# Nanobody substitutions against Spirabiliibacterium acylphosphatase

Target, acylphosphatase from Spirabiliibacterium: MTLTTQFTVFGRVQGVGFRYFTWQKAMQLGLLGTVRNLSDGSVLIIARGTQTQLDTLSQWLKAGGPRSARIDTLQEHPFTGEFPFQTFKIT

Starting nanobody, numbered sequentially: QVQLQESGGGLVQAGGSLRLSCAASGTTLKIEIMGWYRQAPGKEREFVATISYSLIEYYADSVKGRFTISRDNAKNTVYLQMNSLKPEDTAVYYCAVLILINPRLRIYKMYWGQGTQVTVSS

Folding the sequences together gives this model.
Amino acid sequence: MTLTTQFTVFGRVQGVGFRYFTWQKAMQLGLLGTVRNLSDGSVLIIARGTQTQLDTLSQWLKAGGPRSARIDTLQEHPFTGEFPFQTFKIT
Amino acid sequence: QVQLQESGGGLVQAGGSLRLSCAASGTTLKIEIMGWYRQAPGKEREFVATISYSLIEYYADSVKGRFTISRDNAKNTVYLQMNSLKPEDTAVYYCAVLILINPRLRIYKMYWGQGTQVTVSS
């Protein structure tokens, strides 16, 4: 069963390689979707895959994500919008 | 409001042991994940170990077999037993905790301590 989850990450998360390492992690897991910087300083991740794949990404973020970042707040919930991604990419 | 107090750092000779403690206060909410991170001078912060409320442990490869994380859920306290210490373990060790602060919106907030110095001499 394929699920789609949105993660919004706040903290020192822009300009520190966060999107690159998230992309790398997502590719290792086999997830589809995207990661991008938002204008409020947060990073948005929309990821689609199995529950196990999404749980692994969630636990990685909850353990702090990339070493170069400092995550202060994480929000995660189901995503119901348009999903035009055939791979995982930085946008 | 949420406060983290680390203790147990200090100077130790290579091969020695230290036990770090971190008590979380200022919340009645369940602490989902408690953990330890470290930062040596001039280097990026490094993940060391985490432990979940259900006592599932994760370790960085560099510390497996030498460090043991544990937690006391009644005291909101996490411990790091560090054995067989090496000079490369020298760093400021930071406690961190992750709390689900809004279950409805699924918002998790991470809180960081001020750090405690661990110095391992050769």

The structures are models, so every effect on binding is a prediction rather than a measurement.

## Trial 1

S54G + L98F + K109H + M110N scored below the starting design. In CDR3, F98 kept leucine's packing on target K62 and also reached I71, H109 hydrogen-bonded to target T73, and N110 added a hydrogen bond to the target's I71 backbone. G54, in CDR2, made no lasting contact. These gains did not explain the decline, and the starting design was kept.

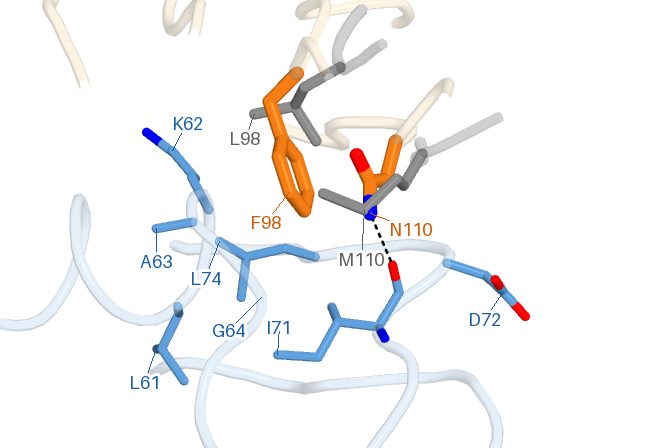
M110N and L98F near target K62, I71 and D72, with old side chains gray, new ones orange and target residues blue. In every panel, a dashed line is a polar contact in that particular model; the text goes by what most predictions agree on, which may be fewer bonds.

## Trial 2

With L98I + R106H + I107V, computed binding fell sharply, and no reliable pose emerged. These CDR3 positions had packed on target K62, formed a salt bridge with E76 and packed on Q75, respectively. Histidine is shorter than arginine and mostly neutral, so it may have suited the acidic E76 poorly.

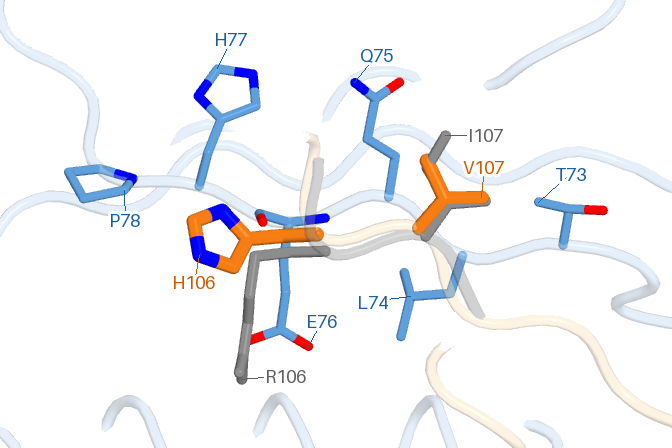
R106H and I107V beside target Q75 and E76.

## Trial 3

R106S + I107D + Y108L made the modelled interaction far weaker, leaving the pose uncertain. Serine could not replace arginine's salt bridge, aspartate brought negative charge near target E76, and leucine removed the ring that had rested on target K62 and E76. Any of these could have contributed.

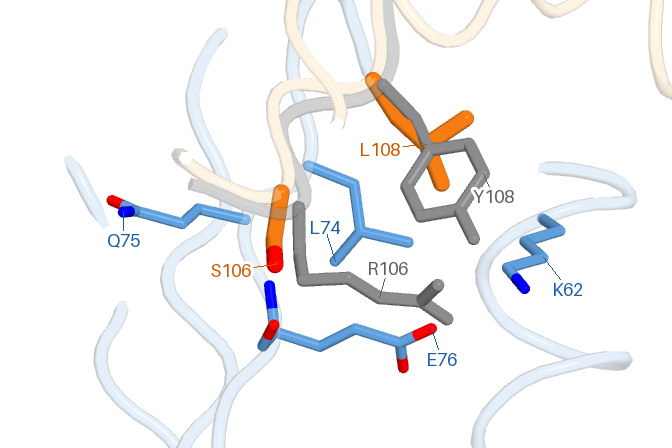
Y108L and R106S near target K62 and E76, with the variant overlaid on the earlier pose.

## Trial 4

I33V + T50A + I56K + Y58F scored above the starting design and became the best design so far. V33, in CDR1, still packed on target K62. The other positions, all in CDR2, went from no steady contact to engaging the target's helix: A50 packed on A63, K56 hydrogen-bonded to Q59, and F58 packed on both.

In the nanobody framework, E44 gained a salt bridge with target R12, while Y37 lost its packing on A63. Removing hydroxyls at 50 and 58 plausibly suited A63's nonpolar methyl group, though no substitution was tested alone.

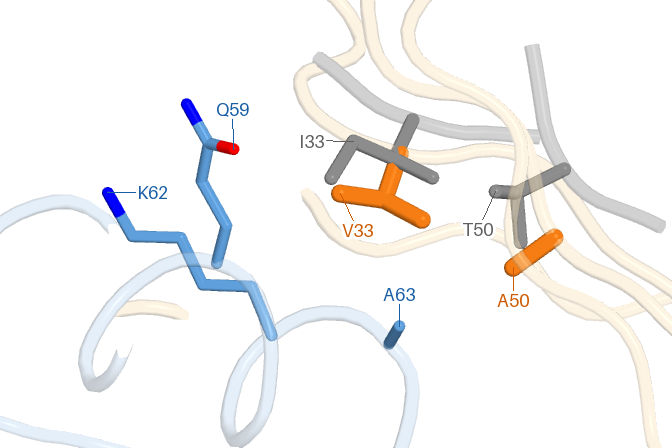
I33V and T50A facing target Q59, K62 and A63.

## Trial 5

Computed binding dropped steeply with R106M + I107V + Y108H. M106 and V107 preserved their predecessors' contacts with target E76 and Q75. H108 kept the backbone pairing with target L74 but lost tyrosine's hydrogen bond to K62 and packing on E76, perhaps because its smaller ring could not span them. A new salt bridge from nanobody E32 to target K62 did not compensate.

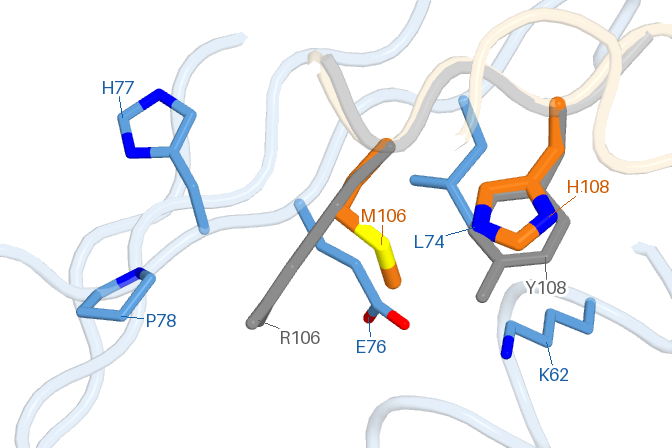
Y108H and R106M near target K62, L74 and E76.

## Trial 6

F58Y + L105Y + R106K + K109L scored far below the best design so far. Y58 kept its packing on target A63 but lost Q59, as did the hydrogen bond from nanobody K56. Y105 lost leucine's backbone hydrogen bond to target Q75, while contacts at 106 and 109 were unchanged. A looser hold on the helix may have contributed.

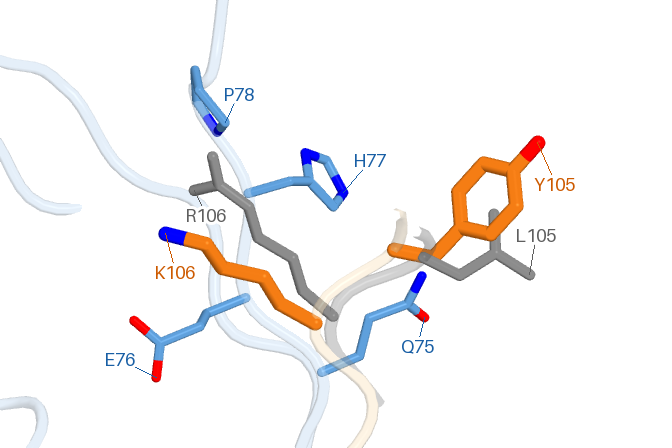
R106K and L105Y alongside target Q75 and E76.

## Trial 7

The modelled interaction weakened greatly under V33A + A50P + K56D + L98F, and its geometry could not be trusted. All four positions had touched target Q59, K62 or A63. Alanine offered less packing surface, proline may have distorted the nanobody's strand, aspartate reversed lysine's charge and shortened its reach, and phenylalanine added bulk.

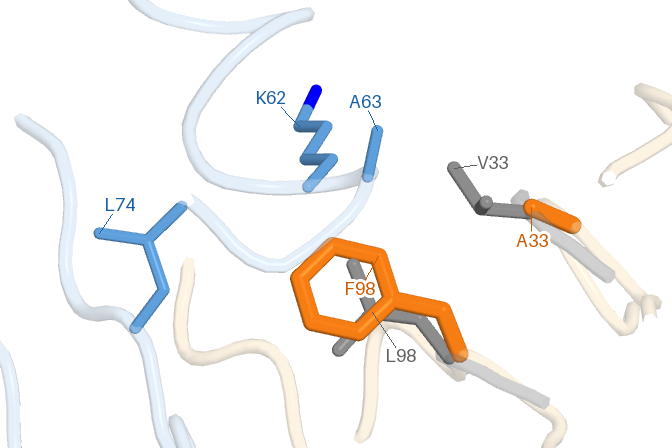
L98F and V33A around target K62 and A63.

## Trial 8

F58V + Y108Q + M110H sent computed binding far down, with no dependable pose. The aromatic rings that had covered target Q59 and A63 (from 58) and K62, L74 and E76 (from 108) were gone, probably costing broad packing surfaces. Histidine also replaced the flexible methionine that had lain against target D72.

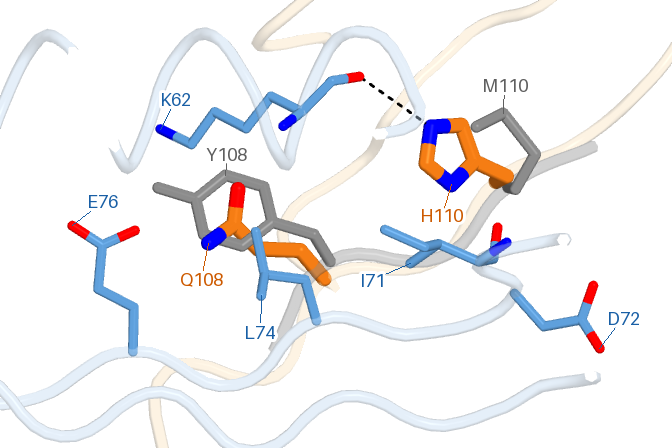
Y108Q and M110H near target K62, D72 and L74.

## Trial 9

I107L + K109Y + M110Y scored much lower than the best design so far and gave no convincing pose. I107 had packed on target Q75, K109 had grazed D72 and T73, and M110 had paired with D72's backbone. Losing the strand-favoring isoleucine and adding two large rings may have disrupted this pairing.

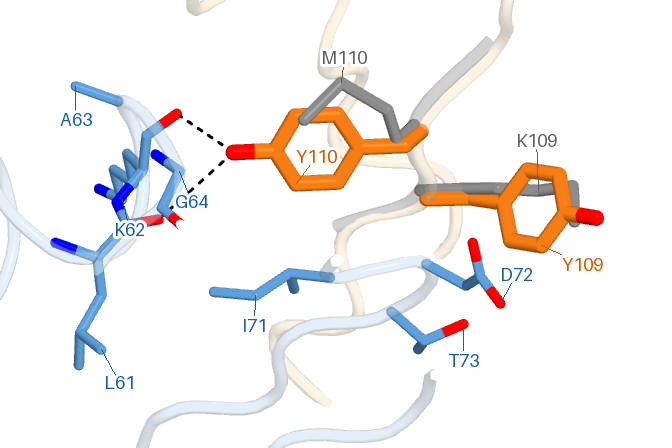
M110Y and K109Y by target D72 and T73.

## Trial 10

Computed binding went up with Y53W + S54T + L105I, and this variant became the best design so far. CDR2 positions 53 and 54 made no steady target contact before or after. I105 lost leucine's backbone hydrogen bond to target Q75 and only brushed E76. The contacts did not explain the gain, but that bond appeared dispensable.

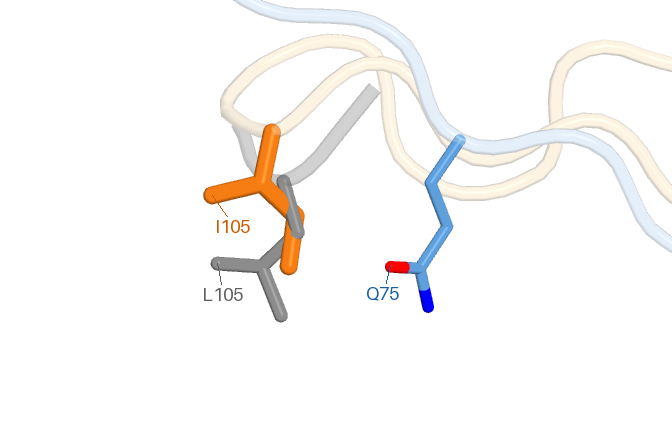
L105I next to target Q75.

## Trial 11

L98N + R106T + M110N left the modelled interaction much weaker and the pose unresolved. Small polar side chains replaced the larger ones that had packed on target K62, E76 and D72. Even charged residues have nonpolar carbons to pack against, and the replacements probably covered these less well.

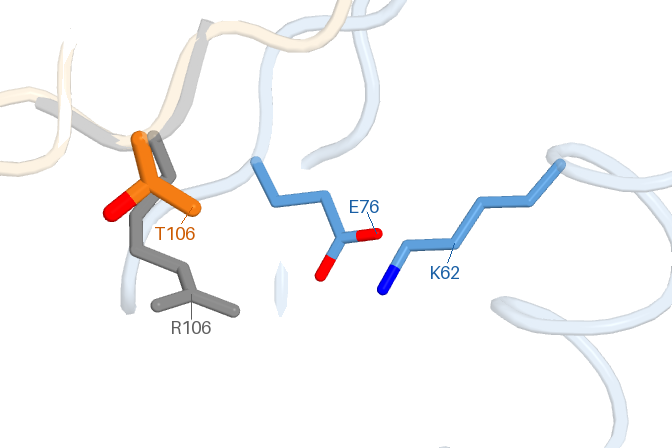
R106T near target K62 and E76.

## Trial 12

A50T + K56I + F58Y + M110N scored far below the best design so far. Position 50 still only grazed target A63, I56 lost lysine's by now faint contact with Q59, and Y58 exchanged packing on A63 for a light touch on Q59. N110 again added a hydrogen bond to the target's I71 backbone, but nanobody R45 approached the similarly charged target R70. Poorer helix packing and repulsion were both plausible causes.

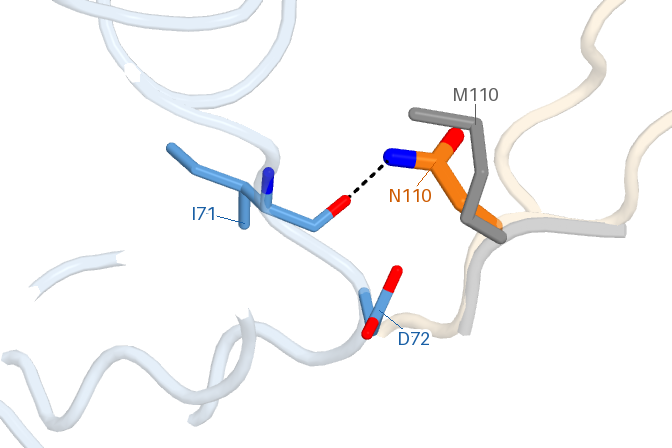
M110N against target I71 and D72.

## Trial 13

The modelled interaction grew stronger with S52T + L100R + R104S, which were carried forward. T52, in CDR2, lightly touched target Q59, where serine had made no steady contact. CDR3 positions 100 and 104 had no lasting target contact in either form. So small a contact change left the improvement largely unexplained.

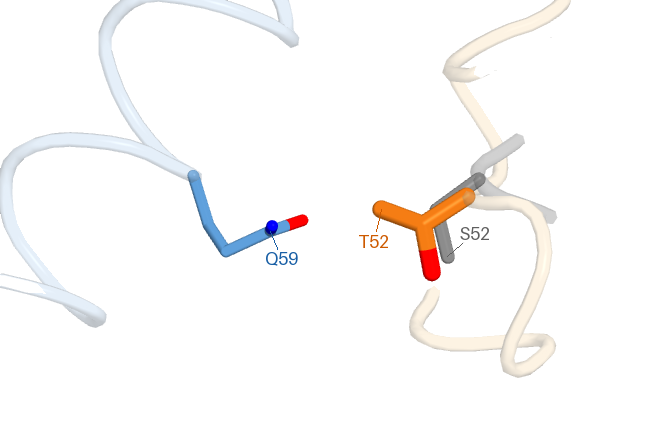
S52T beside target Q59.

## Trial 14

Y59K + R106M + Y108F drove computed binding sharply down. Nanobody K59, in CDR2, lost tyrosine's slight contact with target R67. M106 and F108 retained their packing and backbone pairing, but lost the salt bridge to target E76 and the hydrogen bond to K62, respectively. Although nanobody K56 regained its bond to target Q59, the result suggested that those polar groups mattered.

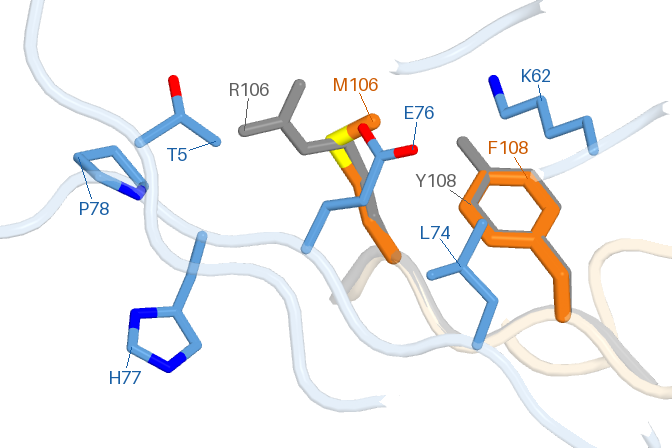
Y108F and R106M near target K62, L74 and E76.

## Trial 15

F58L + L98K + R106K + Y108L scored far lower than the best design so far, without a credible pose. Leucines replaced the rings that had packed on target Q59, A63 and K62, and K98 risked repelling K62. Lysine at 106 preserved the charge facing target E76, though not arginine's broad hydrogen-bonding group.

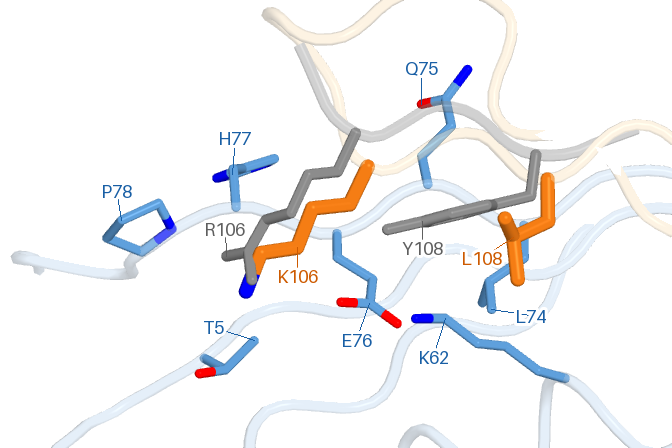
Y108L and R106K near target K62 and E76, with the variant superimposed on the earlier pose.

## Trial 16

With Y59F + L98P + R106D + Y108G, the modelled interaction became far weaker and no pose was well supported. D106 would be expected to repel target E76, G108 removed the side chain spanning K62, L74 and E76, and P98 may have distorted CDR3 beside target K62. Position 59 had only skimmed target R67.

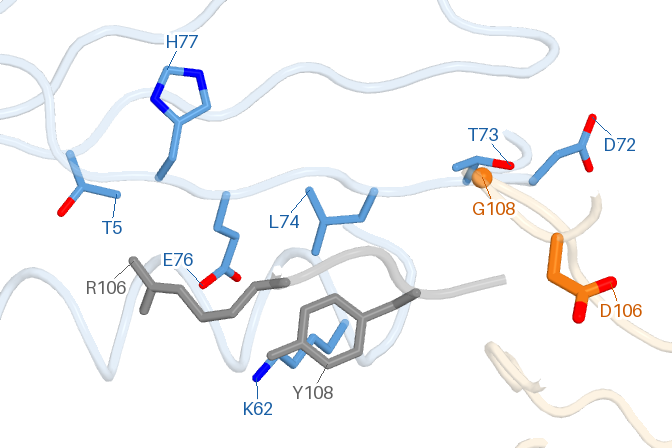
Y108G and R106D near target K62, L74 and E76, with the variant placed on the earlier pose.

## The overall best design

The design from trial 13 combined the substitutions of trials 4, 10 and 13. It scored far above the start, with a confidently predicted interface.

Final sequence: QVQLQESGGGLVQAGGSLRLSCAASGTTLKIEVMGWYRQAPGKEREFVAAITWTLKEFYADSVKGRFTISRDNAKNTVYLQMNSLKPEDTAVYYCAVLIRINPSIRIYKMYWGQGTQVTVSS

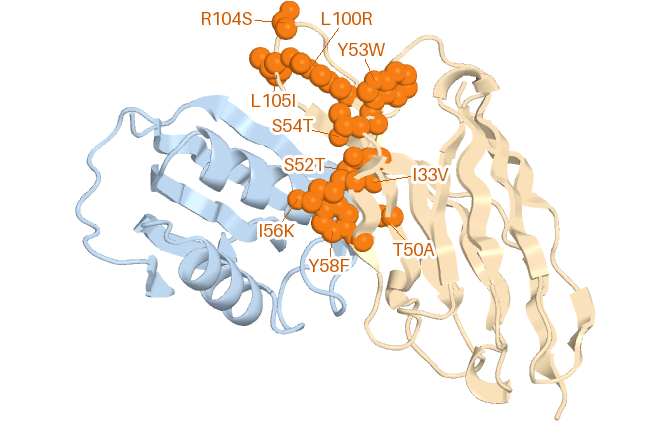
The final complex, with the target pale blue, the nanobody pale orange and side chains that differ from the start as orange spheres.

## What this target wants

The predictions favor a CDR3 that pairs with the target's strand, backbone to backbone: R106 with E76, Y108 with L74, and M110 with D72. They favor arginine at 106 for its salt bridge, tyrosine at 108 for packing and hydrogen bonding to target K62, isoleucine at 107 against Q75, and methionine at 110 against D72. Framework W112 adds packing on target R70.

On the target's helix, the models prefer nonpolar partners: V33 and L98 on K62, A50 on A63, and F58 across Q59 and A63.

They argue against removing the rings at 58 and 108, placing like charges opposite target K62 or E76, or introducing proline at the interface. Every variant that altered 98 or any of 106 to 110 scored lower, even with added hydrogen bonds, whereas gains came from changes in CDR1, CDR2 and CDR3's peripheral positions. Because substitutions always came in groups, each single-position preference remains an inference.